# Reviewing edits to a minibinder against Imm1

The target is the immunity protein Imm1 from Kribbella solani.

Target sequence: MTFTISAYFGSDGYEMPVETEAGVSNFIAHLLAEAKKDADNNLAALYINERPKNERGLPDHEIRVGINPKLSAAALGFTDVDGSFYAQGKRDGDADVPYFSEGHDESFPPDSVVTVELIRKAIMEMLTTGKRATDVNWKSVY

Starting binder sequence: MSKKSRKKLLRLIARVALKKKQNPEDMTEDKVPREVREVLDSIPDLTEEEKEELLEEYTDFILNN

In silico complex, binder last:
């Protein structure tokens, strides 16, 4: 893999390196396990380490991954200077699909339910390219 | 401030900065400092003096970029 990812979970900002295919599998397994133990810890933020940061050390993007086993739902988001995007998937009614991290709730649109396998493949692509995954039907949040 | 807390701060401030770049009309001179303060309040090892200093610094940076 040409790039590396840092993943952050929970209210205390637990950090996990995601650098290999096995690392992606470990990240997904960990997020799922935390989500089963505590519904308030089911959304992770991921950053591609090699992407530039500004003079204040601020990253230029954020990847979001949520797994909500109670609702049989998972979500993938990507935000950068061009906009905020989510991976379009299955529609689960008319309500937003809730996820939680670091004391904050974050909801995804009703048509945001994707598979864990889609999320795995997208992260693997980003580890290769350092860019937003292309094999995803991205929709703008606004 | 710990290394872990500094990383968390930078991630969360980056969200505010990206939101401002995407939505400059919605991220007003009143709203940016409120969102920055919410981030600072979520960081466990900042003193009130440090929060006020960082609030001014990040608000100015975000509004001018």

All structures and binding effects described here are computed predictions, not measurements.

## Trial 1: K21F

K21F, in the binder's first helix, is predicted to weaken binding greatly. Lys21 rests against the target's Val81, and so does the phenylalanine, while binder Lys4 gains a contact with target Asp12. An aromatic ring beside valine looks reasonable, and these contacts do not explain the loss. The starting design remains the template, the best design so far and the base for the next edit.

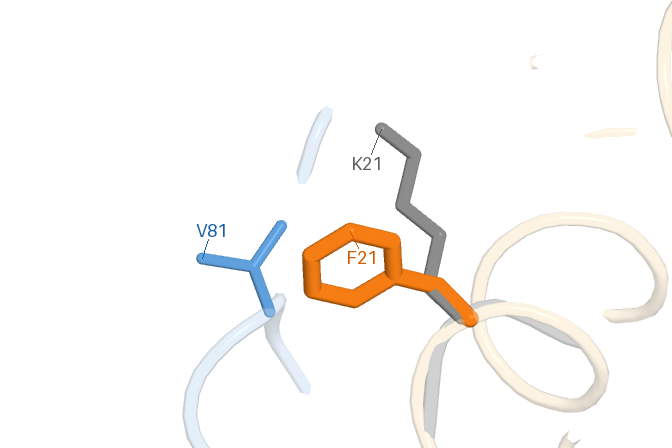
K21F beside target Val81, with the old side chain in gray, the new one in orange and the target in blue. In every panel, a dashed line is a polar contact in that particular model; the text follows the consensus of the predictions, so the two can differ.

## Trial 2: F61T

F61T, in the third helix, scores far below the template. Phe61 lies across a target loop, touching Asn54, Glu55, Arg56 and Leu58. Threonine reaches only Arg56, to which it hydrogen bonds. The ring's broad coverage probably matters more than that bond or the contacts gained elsewhere, including a salt bridge from binder Arg15 to target Glu106.

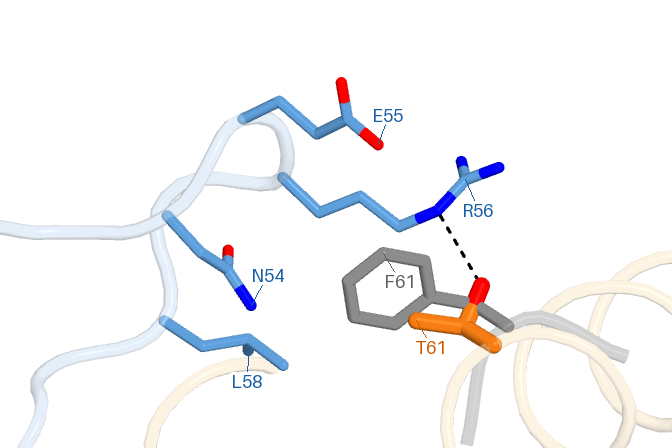
F61T with target Asn54, Glu55, Arg56 and Leu58.

## Trial 3: A14G

A14G, in the first helix, is predicted to strengthen binding. Alanine sits against the target's Leu58 and Pro59, which glycine only grazes, and binder Glu57 stops packing against target Arg56. Lost contacts do not explain a gain, especially as glycine usually destabilizes helices, but removing the methyl group may let the helix settle more comfortably against the loop. A14G joins the template.

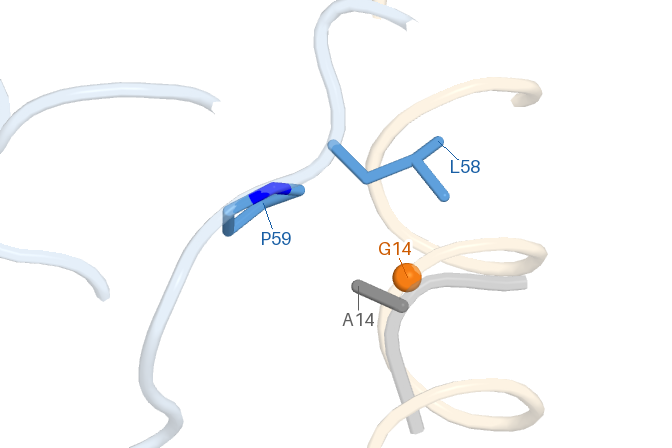
A14G next to target Leu58 and Pro59.

## Trial 4: N23I

N23I, in the loop after the first helix, leaves predicted affinity about the same. Both side chains touch the target's Tyr142, and binder Lys8 loses its hydrogen bond to the backbone of target Ser11. A more hydrophobic partner for the tyrosine brings no net benefit, so Asn23 stays.

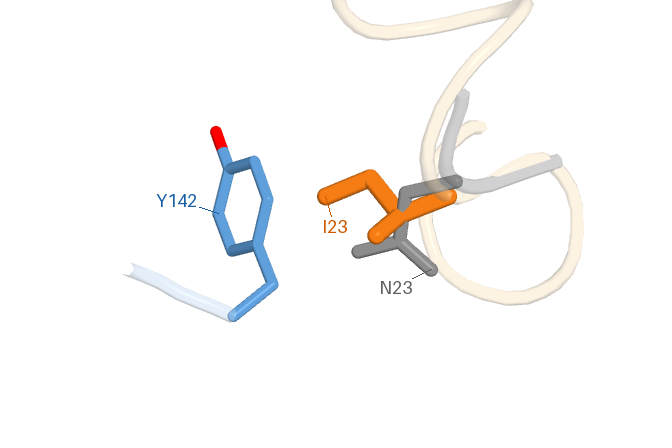
N23I near target Tyr142, with the old binder laid onto the new pose.

## Trial 5: Q22N

Q22N, at the end of the first helix, is expected to help. In the template, glutamine hydrogen bonds to the target backbone at Asp80 and Val81 and leans on Gly83, Ser84 and Tyr142. Asparagine bonds to the backbone at Asp80 and Gly83, still touches Gly83, and adds a hydrogen bond to Ser84. The shorter side chain seems to place its amide better along this stretch of the target. The template now carries A14G+Q22N.

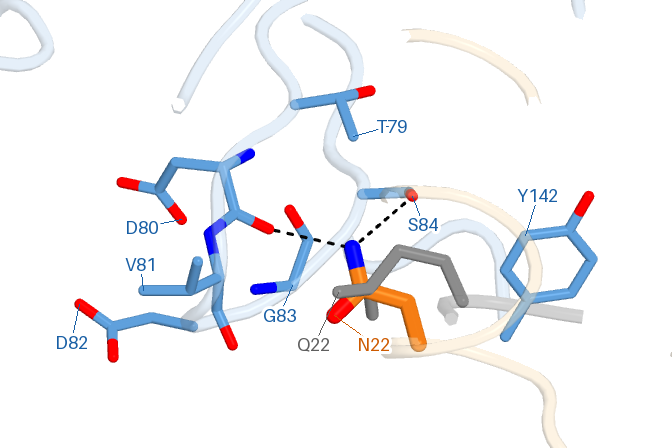
Q22N with target Asp80, Val81, Gly83, Ser84 and Tyr142.

## Trial 6: R15F

With R15F, in the first helix, predicted affinity is much lower. Arg15 forms a salt bridge with the target's Glu62, though it also lies near the like charge of target Arg64. Phenylalanine contacts both of these and Thr79, but cannot pair with the acid. Binder Lys4 and Lys8 also lose their hydrogen bonds to the target backbone. Covering Glu62 with a nonpolar ring probably costs more than relieving the repulsion returns.

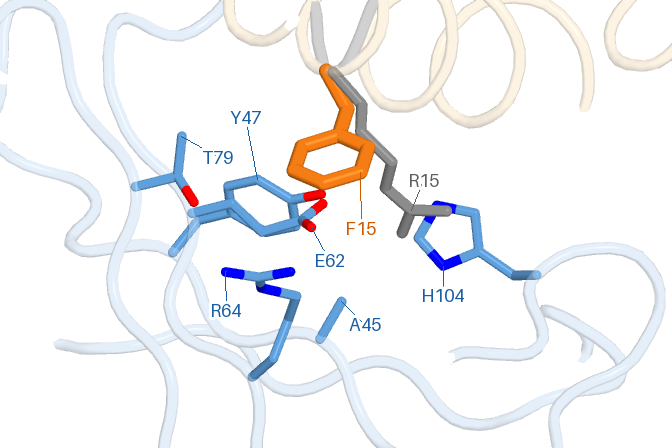
R15F among target residues including Glu62, Arg64 and Thr79.

## Trial 7: L18F

L18F, also in the first helix, makes the design less likely to bind, by the model. Leu18 nestles among the target's Asp60, His61, Thr79, Asp80 and Val81. Phenylalanine keeps His61 and Thr79 but trades the others for Pro59 and Glu62. The binder's pose shifts, and its Lys4 loses hold of target Asp12 and Gly13. New contacts form elsewhere, but the rearrangement suggests that the ring is too bulky for the site.

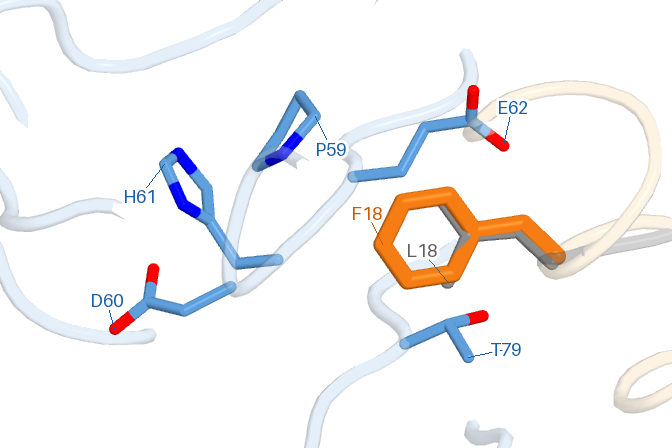
L18F with target Pro59, Asp60, His61, Glu62 and Thr79, the old binder laid onto the new pose.

## Trial 8: L18I

L18I is expected to hurt. Isoleucine retains the target's Asp60, His61 and Asp80 but misses Thr79 and Val81. Nearby, binder Lys21 leaves target Val81, and binder Asn22 loses its bond to target Ser84. Since isoleucine matches leucine in size and differs in where it branches, shape appears to count here.

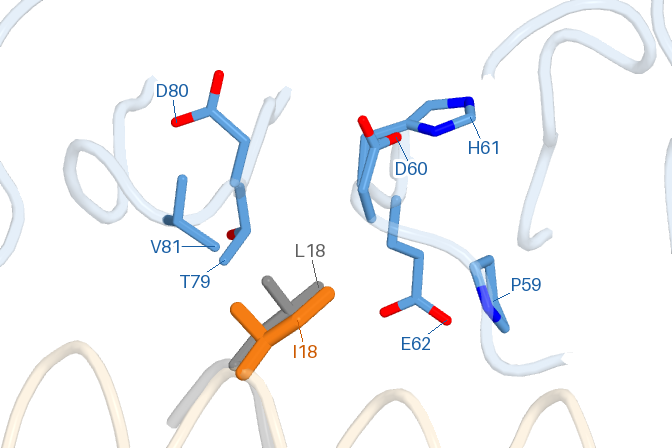
L18I amid target Asp60, His61, Thr79, Asp80 and Val81.

## Trial 9: D26A

D26A, in a binder loop, scores level with the template. Neither aspartate nor alanine makes a lasting contact with the target, which fits the indifference to losing this charge. The edit is not carried forward.

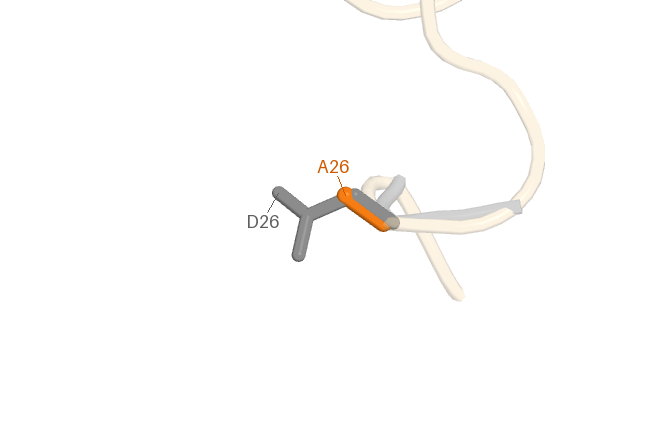
D26A, with no target residue close enough to be drawn.

## Trial 10: A17F

A17F, in the first helix, is predicted to leave binding essentially unchanged. Alanine just brushes the target's Leu58, whereas phenylalanine presses against it, but binder Lys21 loses contact with target Val81. The gain and loss may cancel, and the template keeps Ala17.

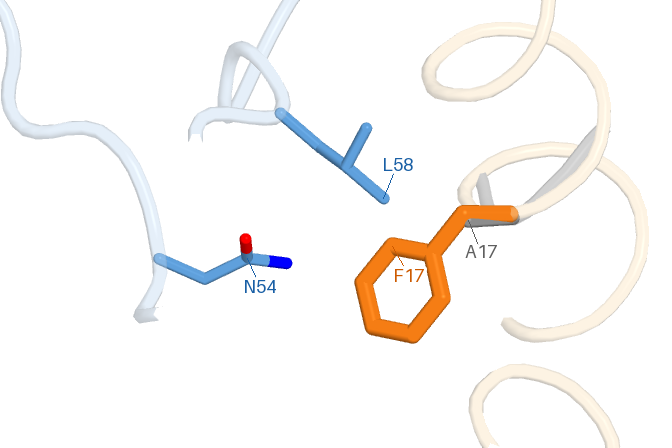
A17F near target Asn54 and Leu58.

## Trial 11: E53A

E53A, in the third helix, is expected neither to help nor to hurt. The position has no stable contact with the target before or after, so its charge seems to contribute little to the interface. Glu53 is retained.

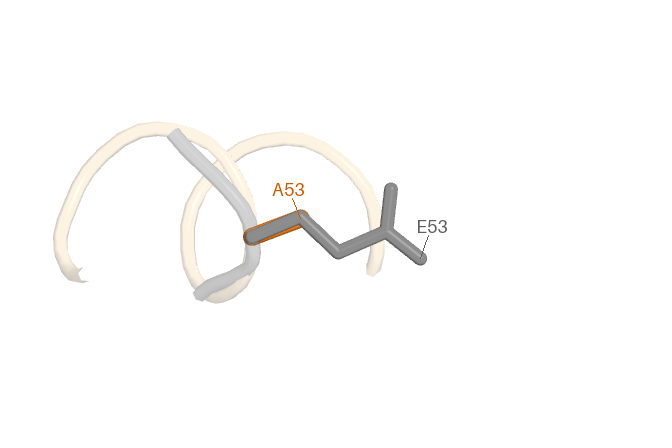
E53A, with no target residue within drawing range.

## Trial 12: N22H

With N22H, the design is about as likely to bind as the template, by the model. Histidine preserves the hydrogen bonds to the target backbone at Asp80 and Gly83 and spreads over Val81 through Ser84 and Tyr142. It gives up the hydrogen bond to Ser84, and binder Leu18 loses target Val81. Wider packing may offset these losses, making histidine a plausible alternative, but Asn22 stays.

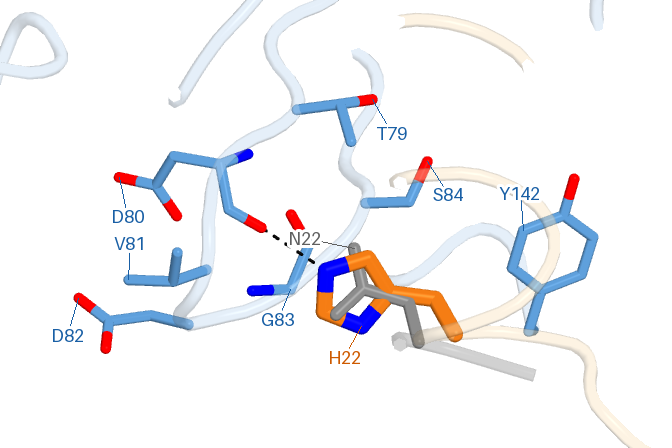
N22H with target Thr79 through Ser84 and Tyr142.

## Trial 13: L10K

L10K, in the first helix, makes little difference to predicted affinity. In the template, Leu10 only skims the target loop from Arg56 to Pro59. Lysine lies against Leu58 and hydrogen bonds to the Arg56 backbone. The cost of ordering a flexible, charged side chain may absorb that gain, and the edit is not kept.

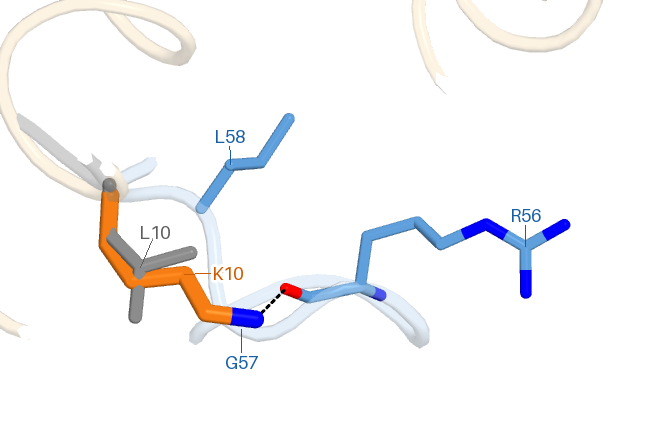
L10K beside target Arg56, Gly57 and Leu58.

## Trial 14: R15K

R15K is predicted to weaken binding. Lysine keeps both the packing and the salt bridge with the target's Glu62 and avoids the close approach to Arg64, yet binder Asn22 loses its bond to target Ser84. The local contacts do not explain the decline. Taken with R15F, it suggests that positive charge is useful here and that arginine's reach or flat guanidinium group adds something more.

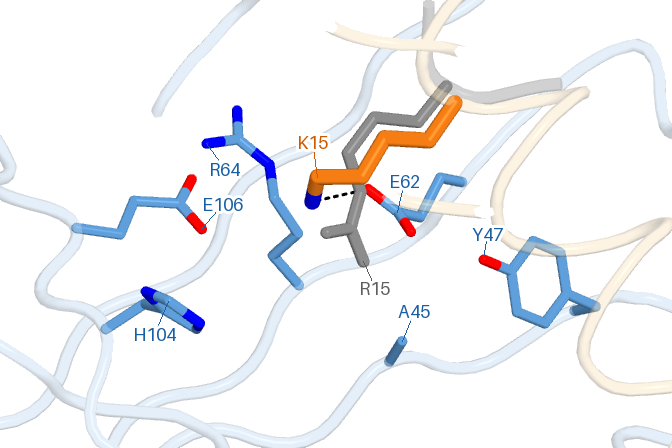
R15K among target Tyr47, Glu62, Arg64, His104 and Glu106.

## Trial 15: E57Q

E57Q, in the third helix, scores about the same as the template. Glu57 forms a salt bridge with the target's Arg56, which glutamine hardly reaches. This ion pair appears dispensable, perhaps because water competes well for both charges. The template is unchanged.

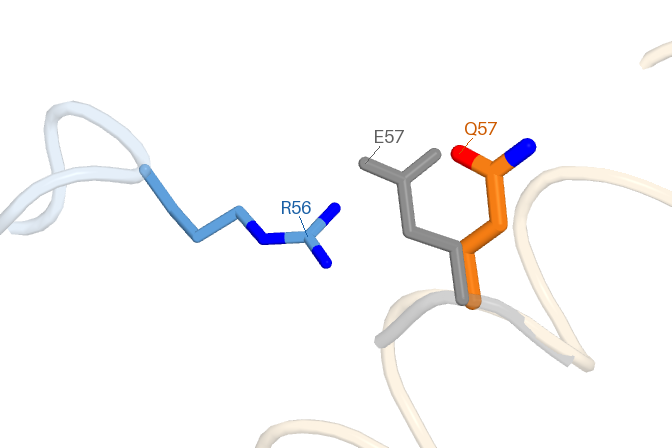
E57Q next to target Arg56.

## Trial 16: L18Q

L18Q lowers predicted affinity sharply. Glutamine hydrogen bonds to the target backbone at Pro59 and His61 and still touches His61 and Thr79, but loses Asp60, Asp80 and Val81. Binder Lys21 and Phe61 also part from target Val81 and Asn54, respectively. The new polar bonds apparently cannot replace leucine's close nonpolar fit.

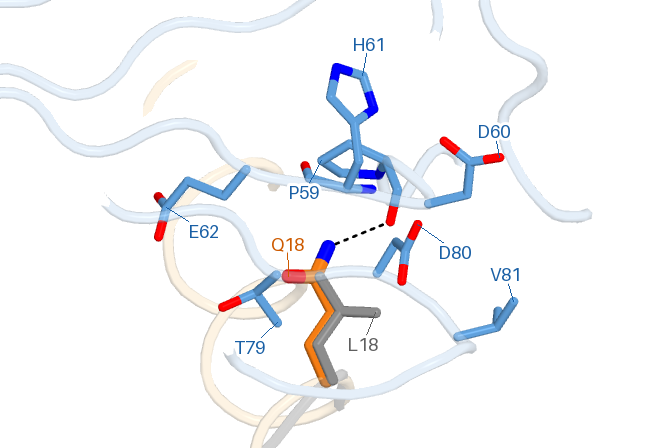
L18Q with target Pro59 through Glu62 and Thr79 through Val81.

## Trial 17: L10F

L10F scores below the template. The ring makes firmer contact with the target's Leu58 than leucine does, but binder Arg15 stops packing against target Glu62. Since flexible lysine is tolerated here, the rigid ring may be disturbing how the helix sits.

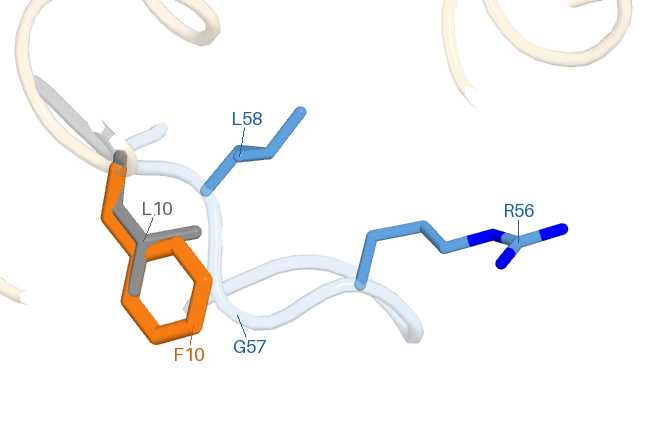
L10F beside target Arg56, Gly57 and Leu58.

## Trial 18: K8R

K8R, in the first helix, has no clear effect on predicted binding. Arginine keeps lysine's hydrogen bond to the backbone of the target's Ser11 and adds packing and a salt bridge with target Glu102. The cost of removing water from these charges may balance their attraction. Lys8 stays.

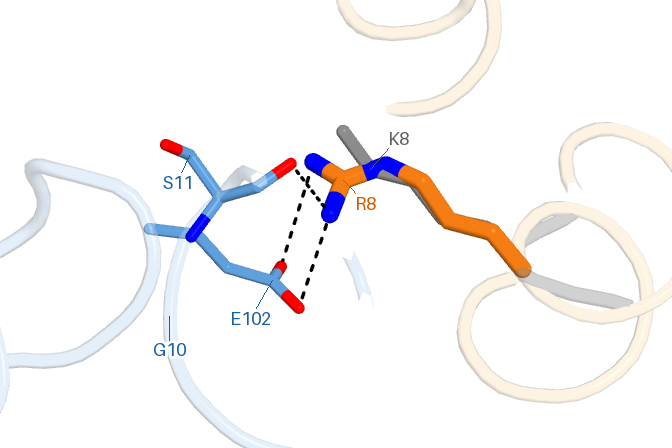
K8R with target Gly10, Ser11 and Glu102.

## The final design and what Imm1 wants

The best design carries A14G+Q22N. It scores far above the starting binder, and its interface is predicted with confidence.

Final binder sequence: MSKKSRKKLLRLIGRVALKKKNNPEDMTEDKVPREVREVLDSIPDLTEEEKEELLEEYTDFILNN

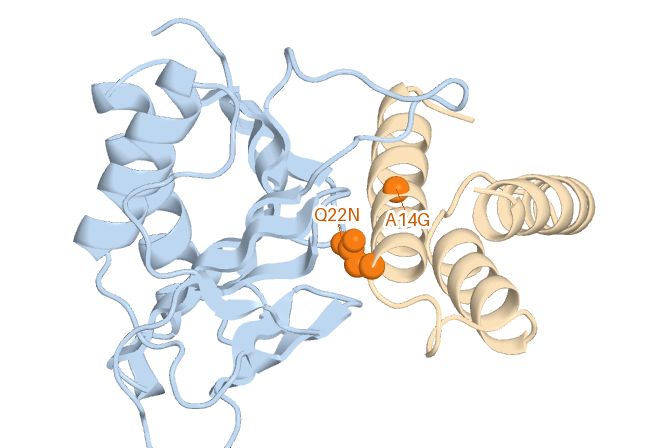
The final complex, with the target in pale blue, the binder in pale orange and the changes from A14G+Q22N as orange spheres.

The predictions favor an interface carried by the binder's Arg15 and Leu18 on the first helix and Phe61 on the third. Position 15 does best with arginine facing target Glu62, position 18 with leucine between the target's Asp60–His61 and Thr79–Val81 segments, and position 61 with a broad ring over the target loop from Asn54 to Leu58. Glycine is preferred to alanine at binder position 14, opposite target Leu58 and Pro59. Position 22 suits asparagine or histidine, both able to hydrogen bond to the target backbone at Asp80 and Gly83.

The predictions argue against phenylalanine at binder positions 10, 15, 18 and 21, threonine at 61 and glutamine at 18, and even against the conservative L18I and R15K. Binder positions 8, 17, 23, 26, 53 and 57 tolerate the edits tried, as position 10 tolerates lysine, but none of these brings a gain. An extra hydrogen bond or salt bridge is not enough in itself to raise predicted affinity, so preserving the fit of the main side chains comes first.